Engineer: The surface this minibinder covers is a helical stretch, with neighbouring loop and strand residues, on a bacterial antibiotic biosynthesis monooxygenase.

Target: MIALWVSVKIKPEKRAEFLEIIKHDAEHSVADEPGCFRFEVLEDSEEPNHFYFNEVYKDQDALAHHRTTPHFKLWADKNPELLAAPVGRTLANIEIAEHKH

Starting binder: SMEQLREIGRQVVHAYLAEIAGFAPKVREFIKDFFLEKIPTASPEEQERFLRELRELAREGGDNPDDVVQLAKEMLTNFDYEKRRLEEALRQ

Predicted complex (target, then binder):
């Protein structure tokens, strides 16, 4: 399994539109993609409009599939208007997956 | 067809615009040029040459070469995935 962590900074005046678009992306990712196991949207506890995406996929093909979907393409179409800064990202293999059930 | 492969290249660039926007202009344009113009006919050897040249360009431009090359490799994986999906659809 692989994890993708994305760091985005959103223009304050675009916050509501961003949340609508990314909620749609996250919900359909988990619902419609068999290979998407997690898509969480988090906001930095100190900096308003600084968000993180915690995405988990079966493998690199599942991540590639995600980027072909209509819900991802909507985000890709709109993000130049929403972003206040270049995105940050980290792609990693999940080596240990302990969590409380 | 060649036009379908060109469309896949355009879709891959579009899907990664946010990620490449933070790279130096010369790095960003080198990536876009490869996926928009060259990838439909690029052999594995040409893809490896692209990655080698990209690494040097990133270093010269002040980007982290490992980050730039890792992203370009992911873009190649996405192109290959869409190409495989297209080929499968044509067999059906």
């Amino acid at each position: 399994m692989i994890a993708l962590w994305v760091s985005v900074k959103i223009k304050p005046e675009k916050r509501a539109e961003f949340l609508e678009i990314i909620k749609h992306d996250a919900e359909h990712s988990v619902a419609d993609e068999p290979g998407c196991f997690r898509f969480e949207v988090l906001e930095d506890s100190e900096e308003p409009n600084h968000f993180y995406f915690n995405e988990v996929y079966k493998d690199q093909d599942a991540l590639a599939h995600h980027r072909t979907t209509p819900h991802f393409k909507l985000w890709a179409d709109k993000n130049p208007e929403l972003l206040a800064a270049p995105v940050g990202r980290t792609l990693a293999n999940i080596e240990i997956a302990e969590h409380k059930h | 067809s060649m036009e379908q492969l060109r469309e896949i290249g355009r879709q891959v660039v579009h899907a990664y615009l946010a990620e490449i926007a933070g790279f130096a202009p010369k790095v960003r344009e080198f990536i876009k040029d490869f996926f928009l113009e060259k990838i439909p006919t690029a052999s594995p050897e040409e893809q490896e040459r692209f990655l080698r040249e990209l690494r040097e360009l990133a270093r010269e431009g002040g980007d982290n070469p490992d980050d730039v090359v890792q992203l370009a490799k992911e873009m190649l994986t996405n192109f290959d995935y869409e190409k495989r999906r297209l080929e499968e659809a044509l067999r059906q």

How do they meet?

Analyst: The structures are modelled, and every binding outcome is a prediction drawn from them rather than a measurement. The binder's helix 1 reaches target R67, F72, D77 and V87, while helix 4 runs along target D61 to T68 and touches R89. Each step mutates the baseline, the best binder so far.

Engineer: Is Q70L with E74Q better, worse or the same?

Analyst: Predicted worse. Binder E74's salt bridge to target R89 becomes a hydrogen bond, probably a weaker link. Q74 adds packing against target L91, which position 70 no longer grazes.

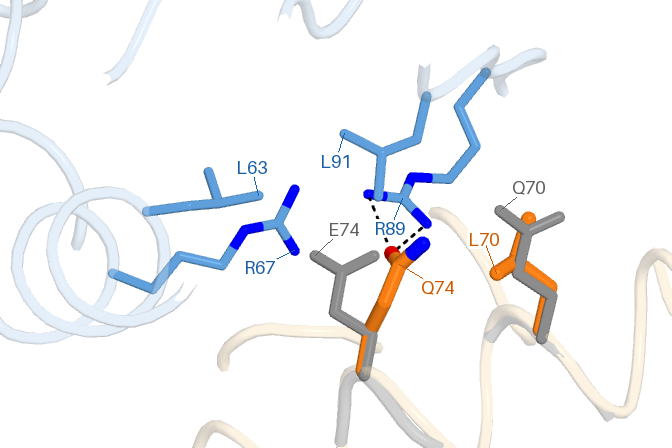
Q70L and E74Q near target R89 and L91, with old side chains gray, new ones orange and target residues blue. Here and below, any dashes link polar atoms that lie close in one sampled model; the text goes by what most predictions agree on, which may be fewer bonds.

Engineer: Do Y16W, L71V and E74R raise binding?

Analyst: No, predicted binding falls sharply. Binder Y16 rests on target R67, and L71 and E74 meet target R89. The variant has no reliable placement, though repulsion between arginines is plausible.

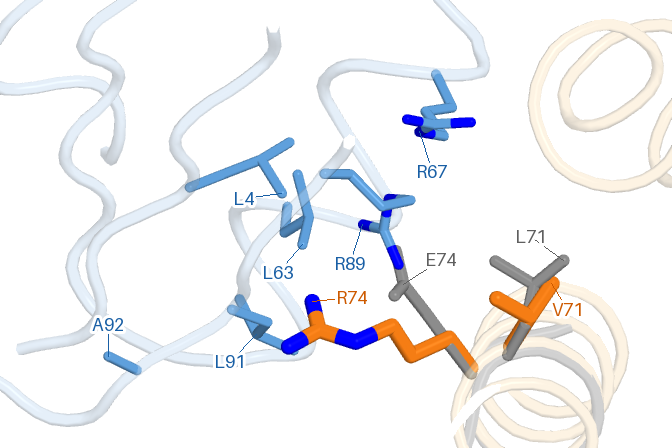
E74R and L71V overlaid on the baseline pose, near target R67 and R89.

Engineer: H14N, A15F and L71A: good idea or bad?

Analyst: Bad; expected binding drops steeply. The original residues touch target D77, F72 and R89 respectively, and the new arrangement is uncertain. Phenylalanine may not fit in alanine's space.

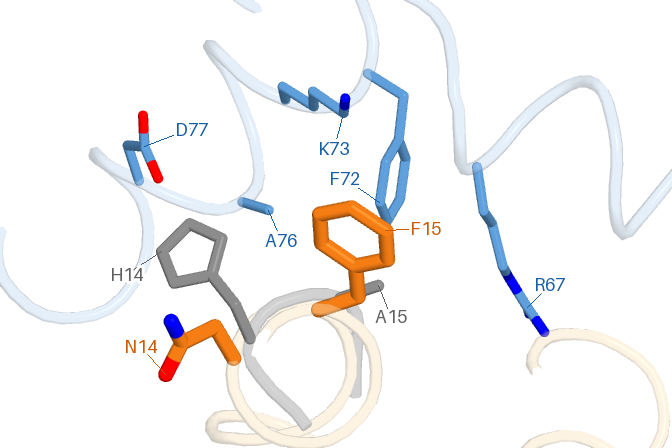
A15F and H14N near target F72 and D77.

Engineer: Would A18Q with G22I destabilise the complex?

Analyst: Yes, likely by a lot. Yet binder Q18 keeps target V87 and adds L83, loop residue I22 presses on target P86, and binder N78 gains a hydrogen bond to target A64's backbone. These contacts don't explain the loss.

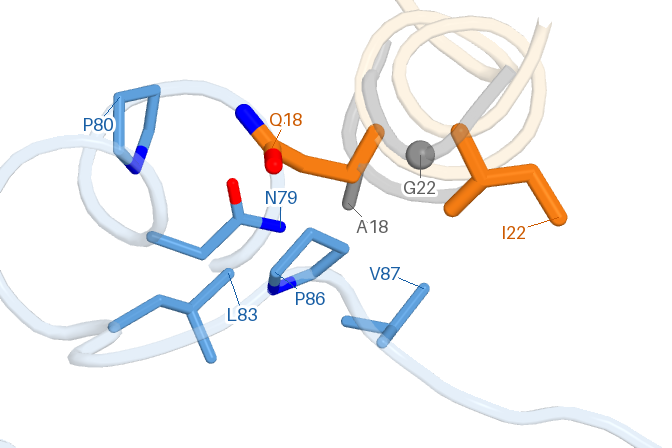
A18Q and G22I near target L83, P86 and V87.

Engineer: How does A15F with E82Y and R85Q compare?

Analyst: Far worse in the prediction. Binder A15 sits against target F72, while E82 and R85 meet target T68. The new contacts are unresolved, but bulk at 15 is again a suspect.

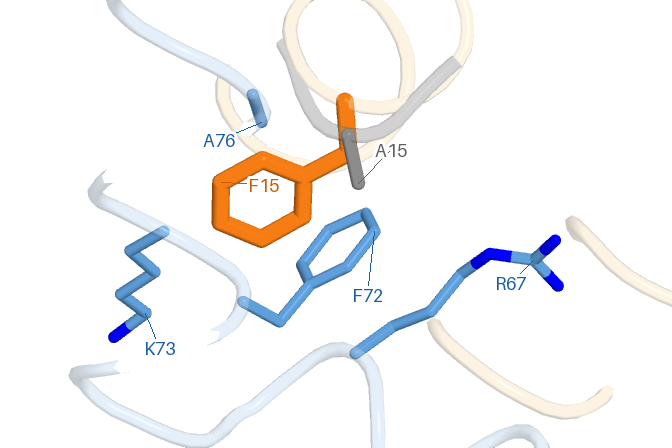
A15F near target R67 and F72.

Engineer: Say whether A18P with Y81E raises binding.

Analyst: It doesn't; computed binding plunges, and no dependable pose emerges. Proline may distort helix 1 beside target V87, and glutamate replaces a well-packed ring with negative charge near target D61.

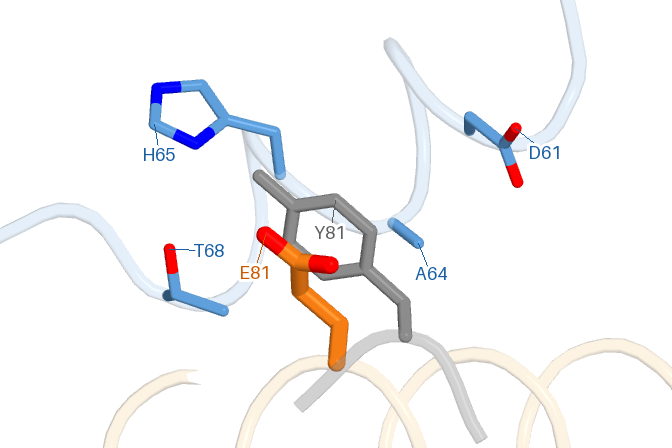
Y81E near target D61 and H65.

Engineer: Are H14K, Y81R and E82P a good idea?

Analyst: A bad one, with much weaker binding predicted. They remove side chains that hydrogen-bond to target D77 and H65, and proline may disrupt helix 4. Where this variant sits is unclear.

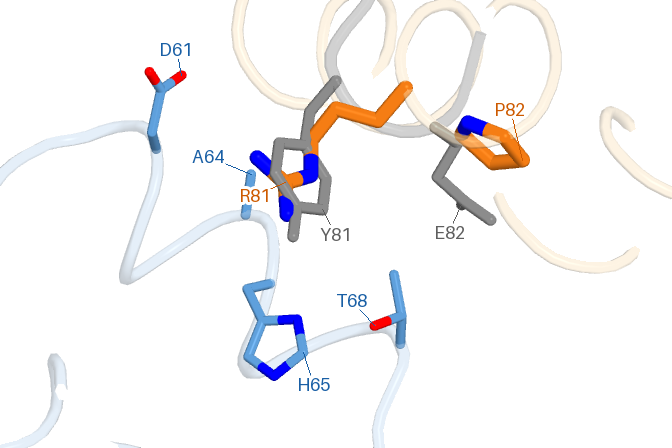
Y81R and E82P near target H65 and T68.

Engineer: Would you expect E74D, Y81F and R85A to destabilise the complex?

Analyst: Yes, severe destabilisation is likely. They shorten the acid facing target R89 and remove groups that hydrogen-bond to target H65 and T68. The resulting geometry is too uncertain to read.

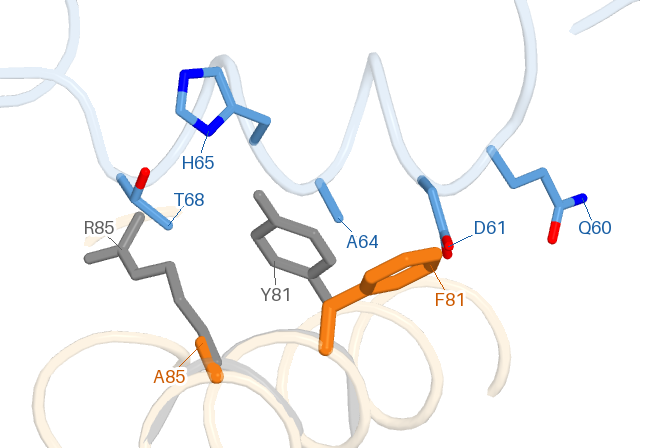
Y81F and R85A overlaid on the baseline pose, near target H65 and T68.

Engineer: Is E19D with K32V better or worse than the baseline, still our starting binder?

Analyst: Predicted better, so both carry forward. Binder E19 forms a salt bridge with target R67; the shorter D19 gives up target V87 but bridges both R67 and R89. Binder N78 also gains a hydrogen bond to target A64's backbone. Position 32 makes no lasting contact, so the double bridge is the likelier cause, though it isn't isolated.

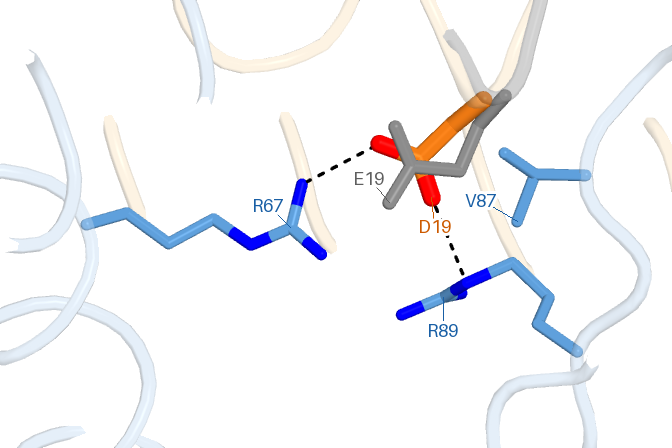
E19D near target R67, V87 and R89.

Engineer: Does Y81F with R85K raise binding?

Analyst: No, modelled binding falls a long way. Lacking the hydroxyl, binder F81 loses the hydrogen bond to target H65, along with packing on D61 and A64. Binder K85 only brushes target T68, where arginine makes a hydrogen bond, and binder N78 loses its packing on target A64. Even conservative swaps can cost polar contacts.

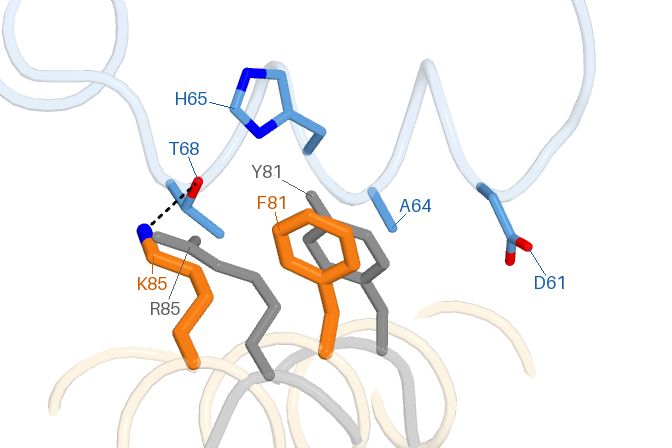
Y81F and R85K near target H65 and T68.

Engineer: I39A with E82Q: good idea or bad?

Analyst: Good; predicted affinity rises, and this becomes the baseline. Binder Q82 lies against target T68 as glutamate does, and position 39 stays off the interface. Binder Q11 gains a hydrogen bond to target K73, but R85 loses its bond to target T68, and binder H14 and Y81 shed some packing. That mixed exchange leaves the cause unclear.

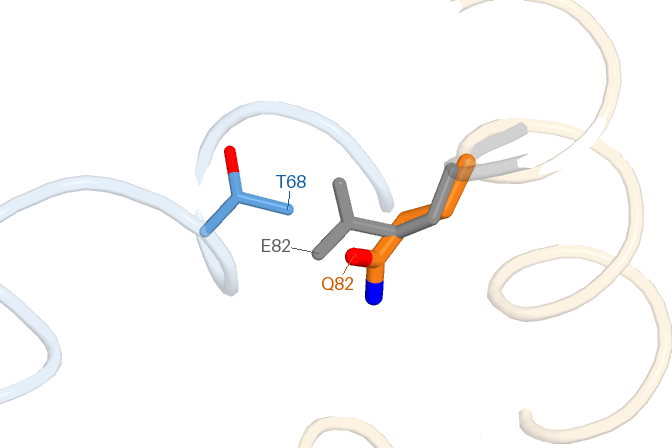
E82Q beside target T68.

Engineer: Would A15T with A18V destabilise the complex?

Analyst: Yes, probably greatly. Binder T15 keeps the backbone hydrogen bond to target R67 and touches F72. V18 packs against target N79, L83 and V87, which alanine only skims, and binder E74 adds a salt bridge to target R67. The added contacts don't explain the drop; perhaps these beta-branched residues suit the helix less than alanine.

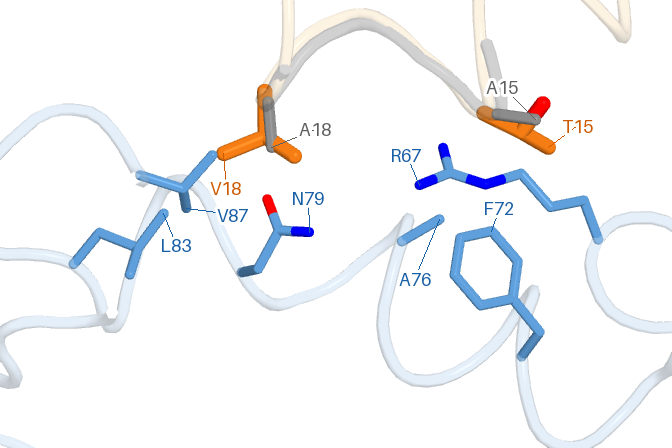
A15T and A18V near target F72, N79, L83 and V87.

Engineer: Is N78L with R84H better, worse or the same?

Analyst: Worse, by prediction. Binder L78 packs against target A64 and R67 but cannot make asparagine's hydrogen bond, and H84 loses the salt bridge to target D61. Binder Q11's bond to target K73 goes too. Extra packing apparently doesn't repay the polar losses.

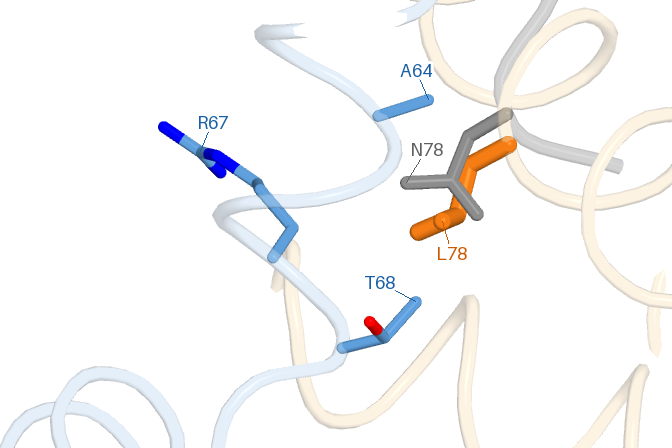
N78L near target A64 and R67.

Engineer: Say whether A18R, D19M and R85N raise binding.

Analyst: They don't; expected binding is far lower, with no trustworthy pose. Binder A18 and R85 touch the target only lightly, so losing D19's bridges to target R67 and R89 is a natural suspect, although arginine at 18 may also crowd the site.

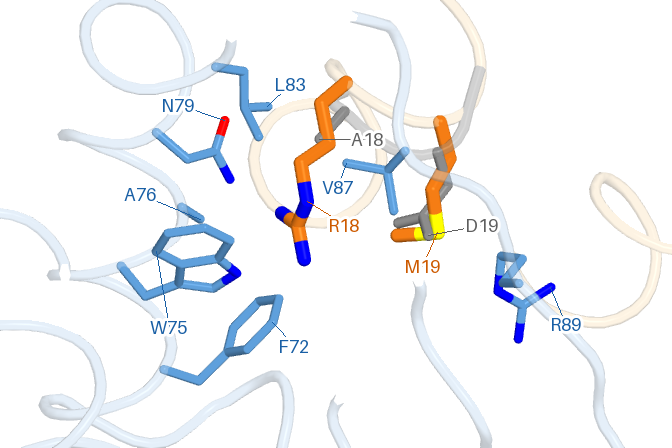
A18R and D19M near target L83, V87 and R89.

Engineer: Q4L, K26E and R85S: good idea or bad?

Analyst: Good; computed affinity rises, and all three join the baseline. Binder R85 only grazes target H65, serine makes no stable contact, and positions 4 and 26 have none before or after. The contacts don't account for this gain.

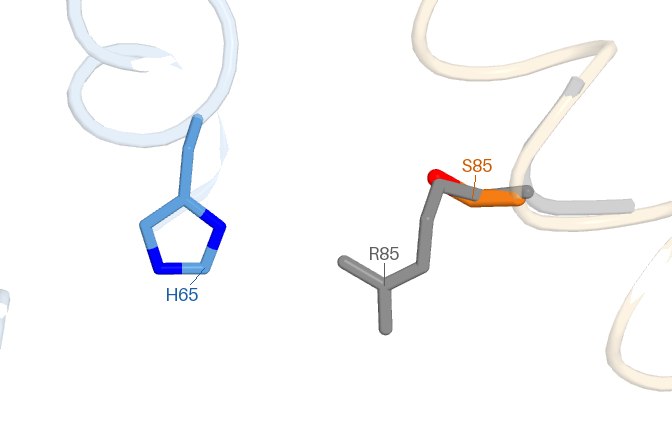
R85S near target H65.

Engineer: Would G22Q with N78H destabilise the complex?

Analyst: Yes, that is the prediction. Binder Q22, like glycine, only skims the surface around target P86. H78 rests on target A64 and R67 but loses the bond to A64's backbone, the likelier cost.

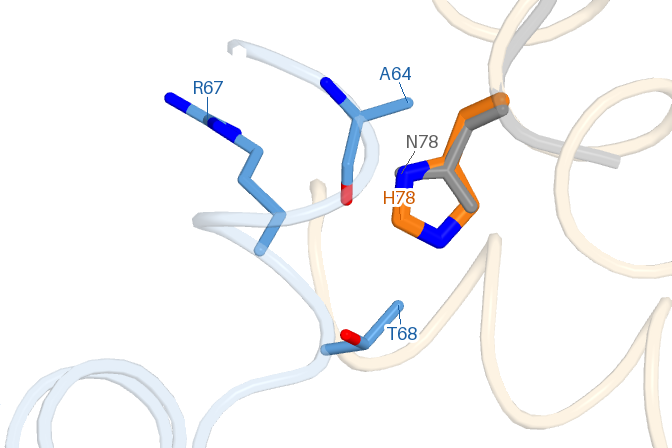
N78H near target A64 and R67.

Engineer: How do Q11R, A18V and N78F compare with the baseline?

Analyst: Predicted far worse. Binder R11 loses the hydrogen bond to target K73, and F78 loses the one to target A64 while spreading onto R67 and T68. Binder V18 packs against target N79 and P80. Again, bulk seems a poor substitute for hydrogen bonds.

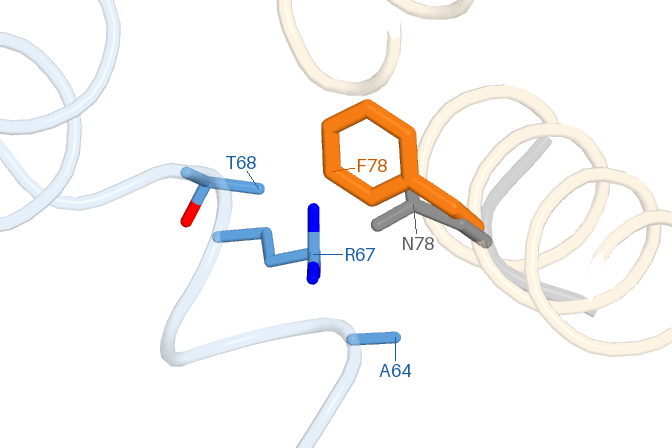
N78F near target A64, R67 and T68.

Engineer: Does E74R with Q82V raise binding?

Analyst: No, modelled binding drops heavily. Binder E74 touches target L63 and pairs with R89, while Q82 meets target T68. The variant can't be placed reliably, but reversing the charge beside target R89 probably hurts.

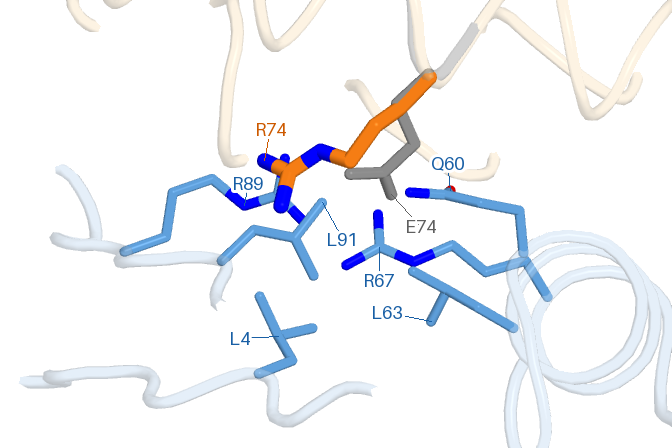
E74R overlaid on the baseline pose, near target L63, R67 and R89.

Engineer: Which design is best overall?

Analyst: The one carrying Q4L, E19D, K26E, K32V, I39A, E82Q and R85S, predicted to bind far better than the start, with a confidently modelled interface.

Final binder: SMELLREIGRQVVHAYLADIAGFAPEVREFIVDFFLEKAPTASPEEQERFLRELRELAREGGDNPDDVVQLAKEMLTNFDYQKRSLEEALRQ

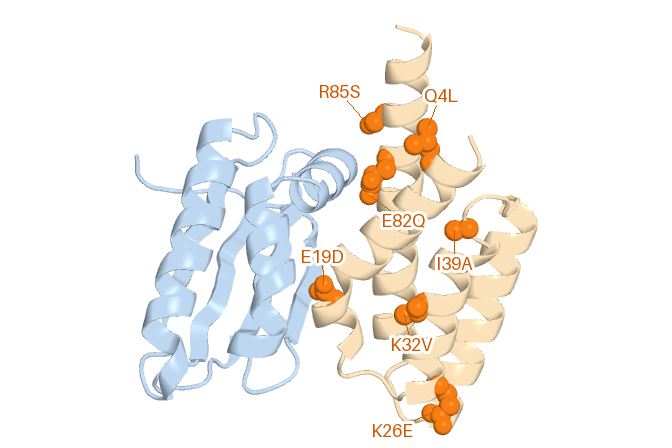
The final complex, with the target pale blue, the binder pale orange and side chains that differ from the start as orange spheres.

Engineer: What does this target want from a binder?

Analyst: The predictions favor acids facing its arginines: binder D19 bridging target R67 and R89, and binder E74 pairing with R89. Binder Y16 and L71 pack against those same arginines.

They also favor well-placed polar groups. On the binder's helix 1, Q11 and H14 hydrogen-bond to target K73 and D77. On helix 4, N78 bonds to target A64's backbone, Y81 supplies a ring for packing and a hydroxyl for target H65, Q82 rests on target T68, and R84 pairs with target D61. Position 85 can be small.

Since the mutations come in groups, individual preferences remain inferences. Still, the predictions favor keeping alanine at 15 and 18, and avoiding helix prolines, positive charge at 74, and trades of hydrogen bonds or salt bridges for hydrophobic bulk.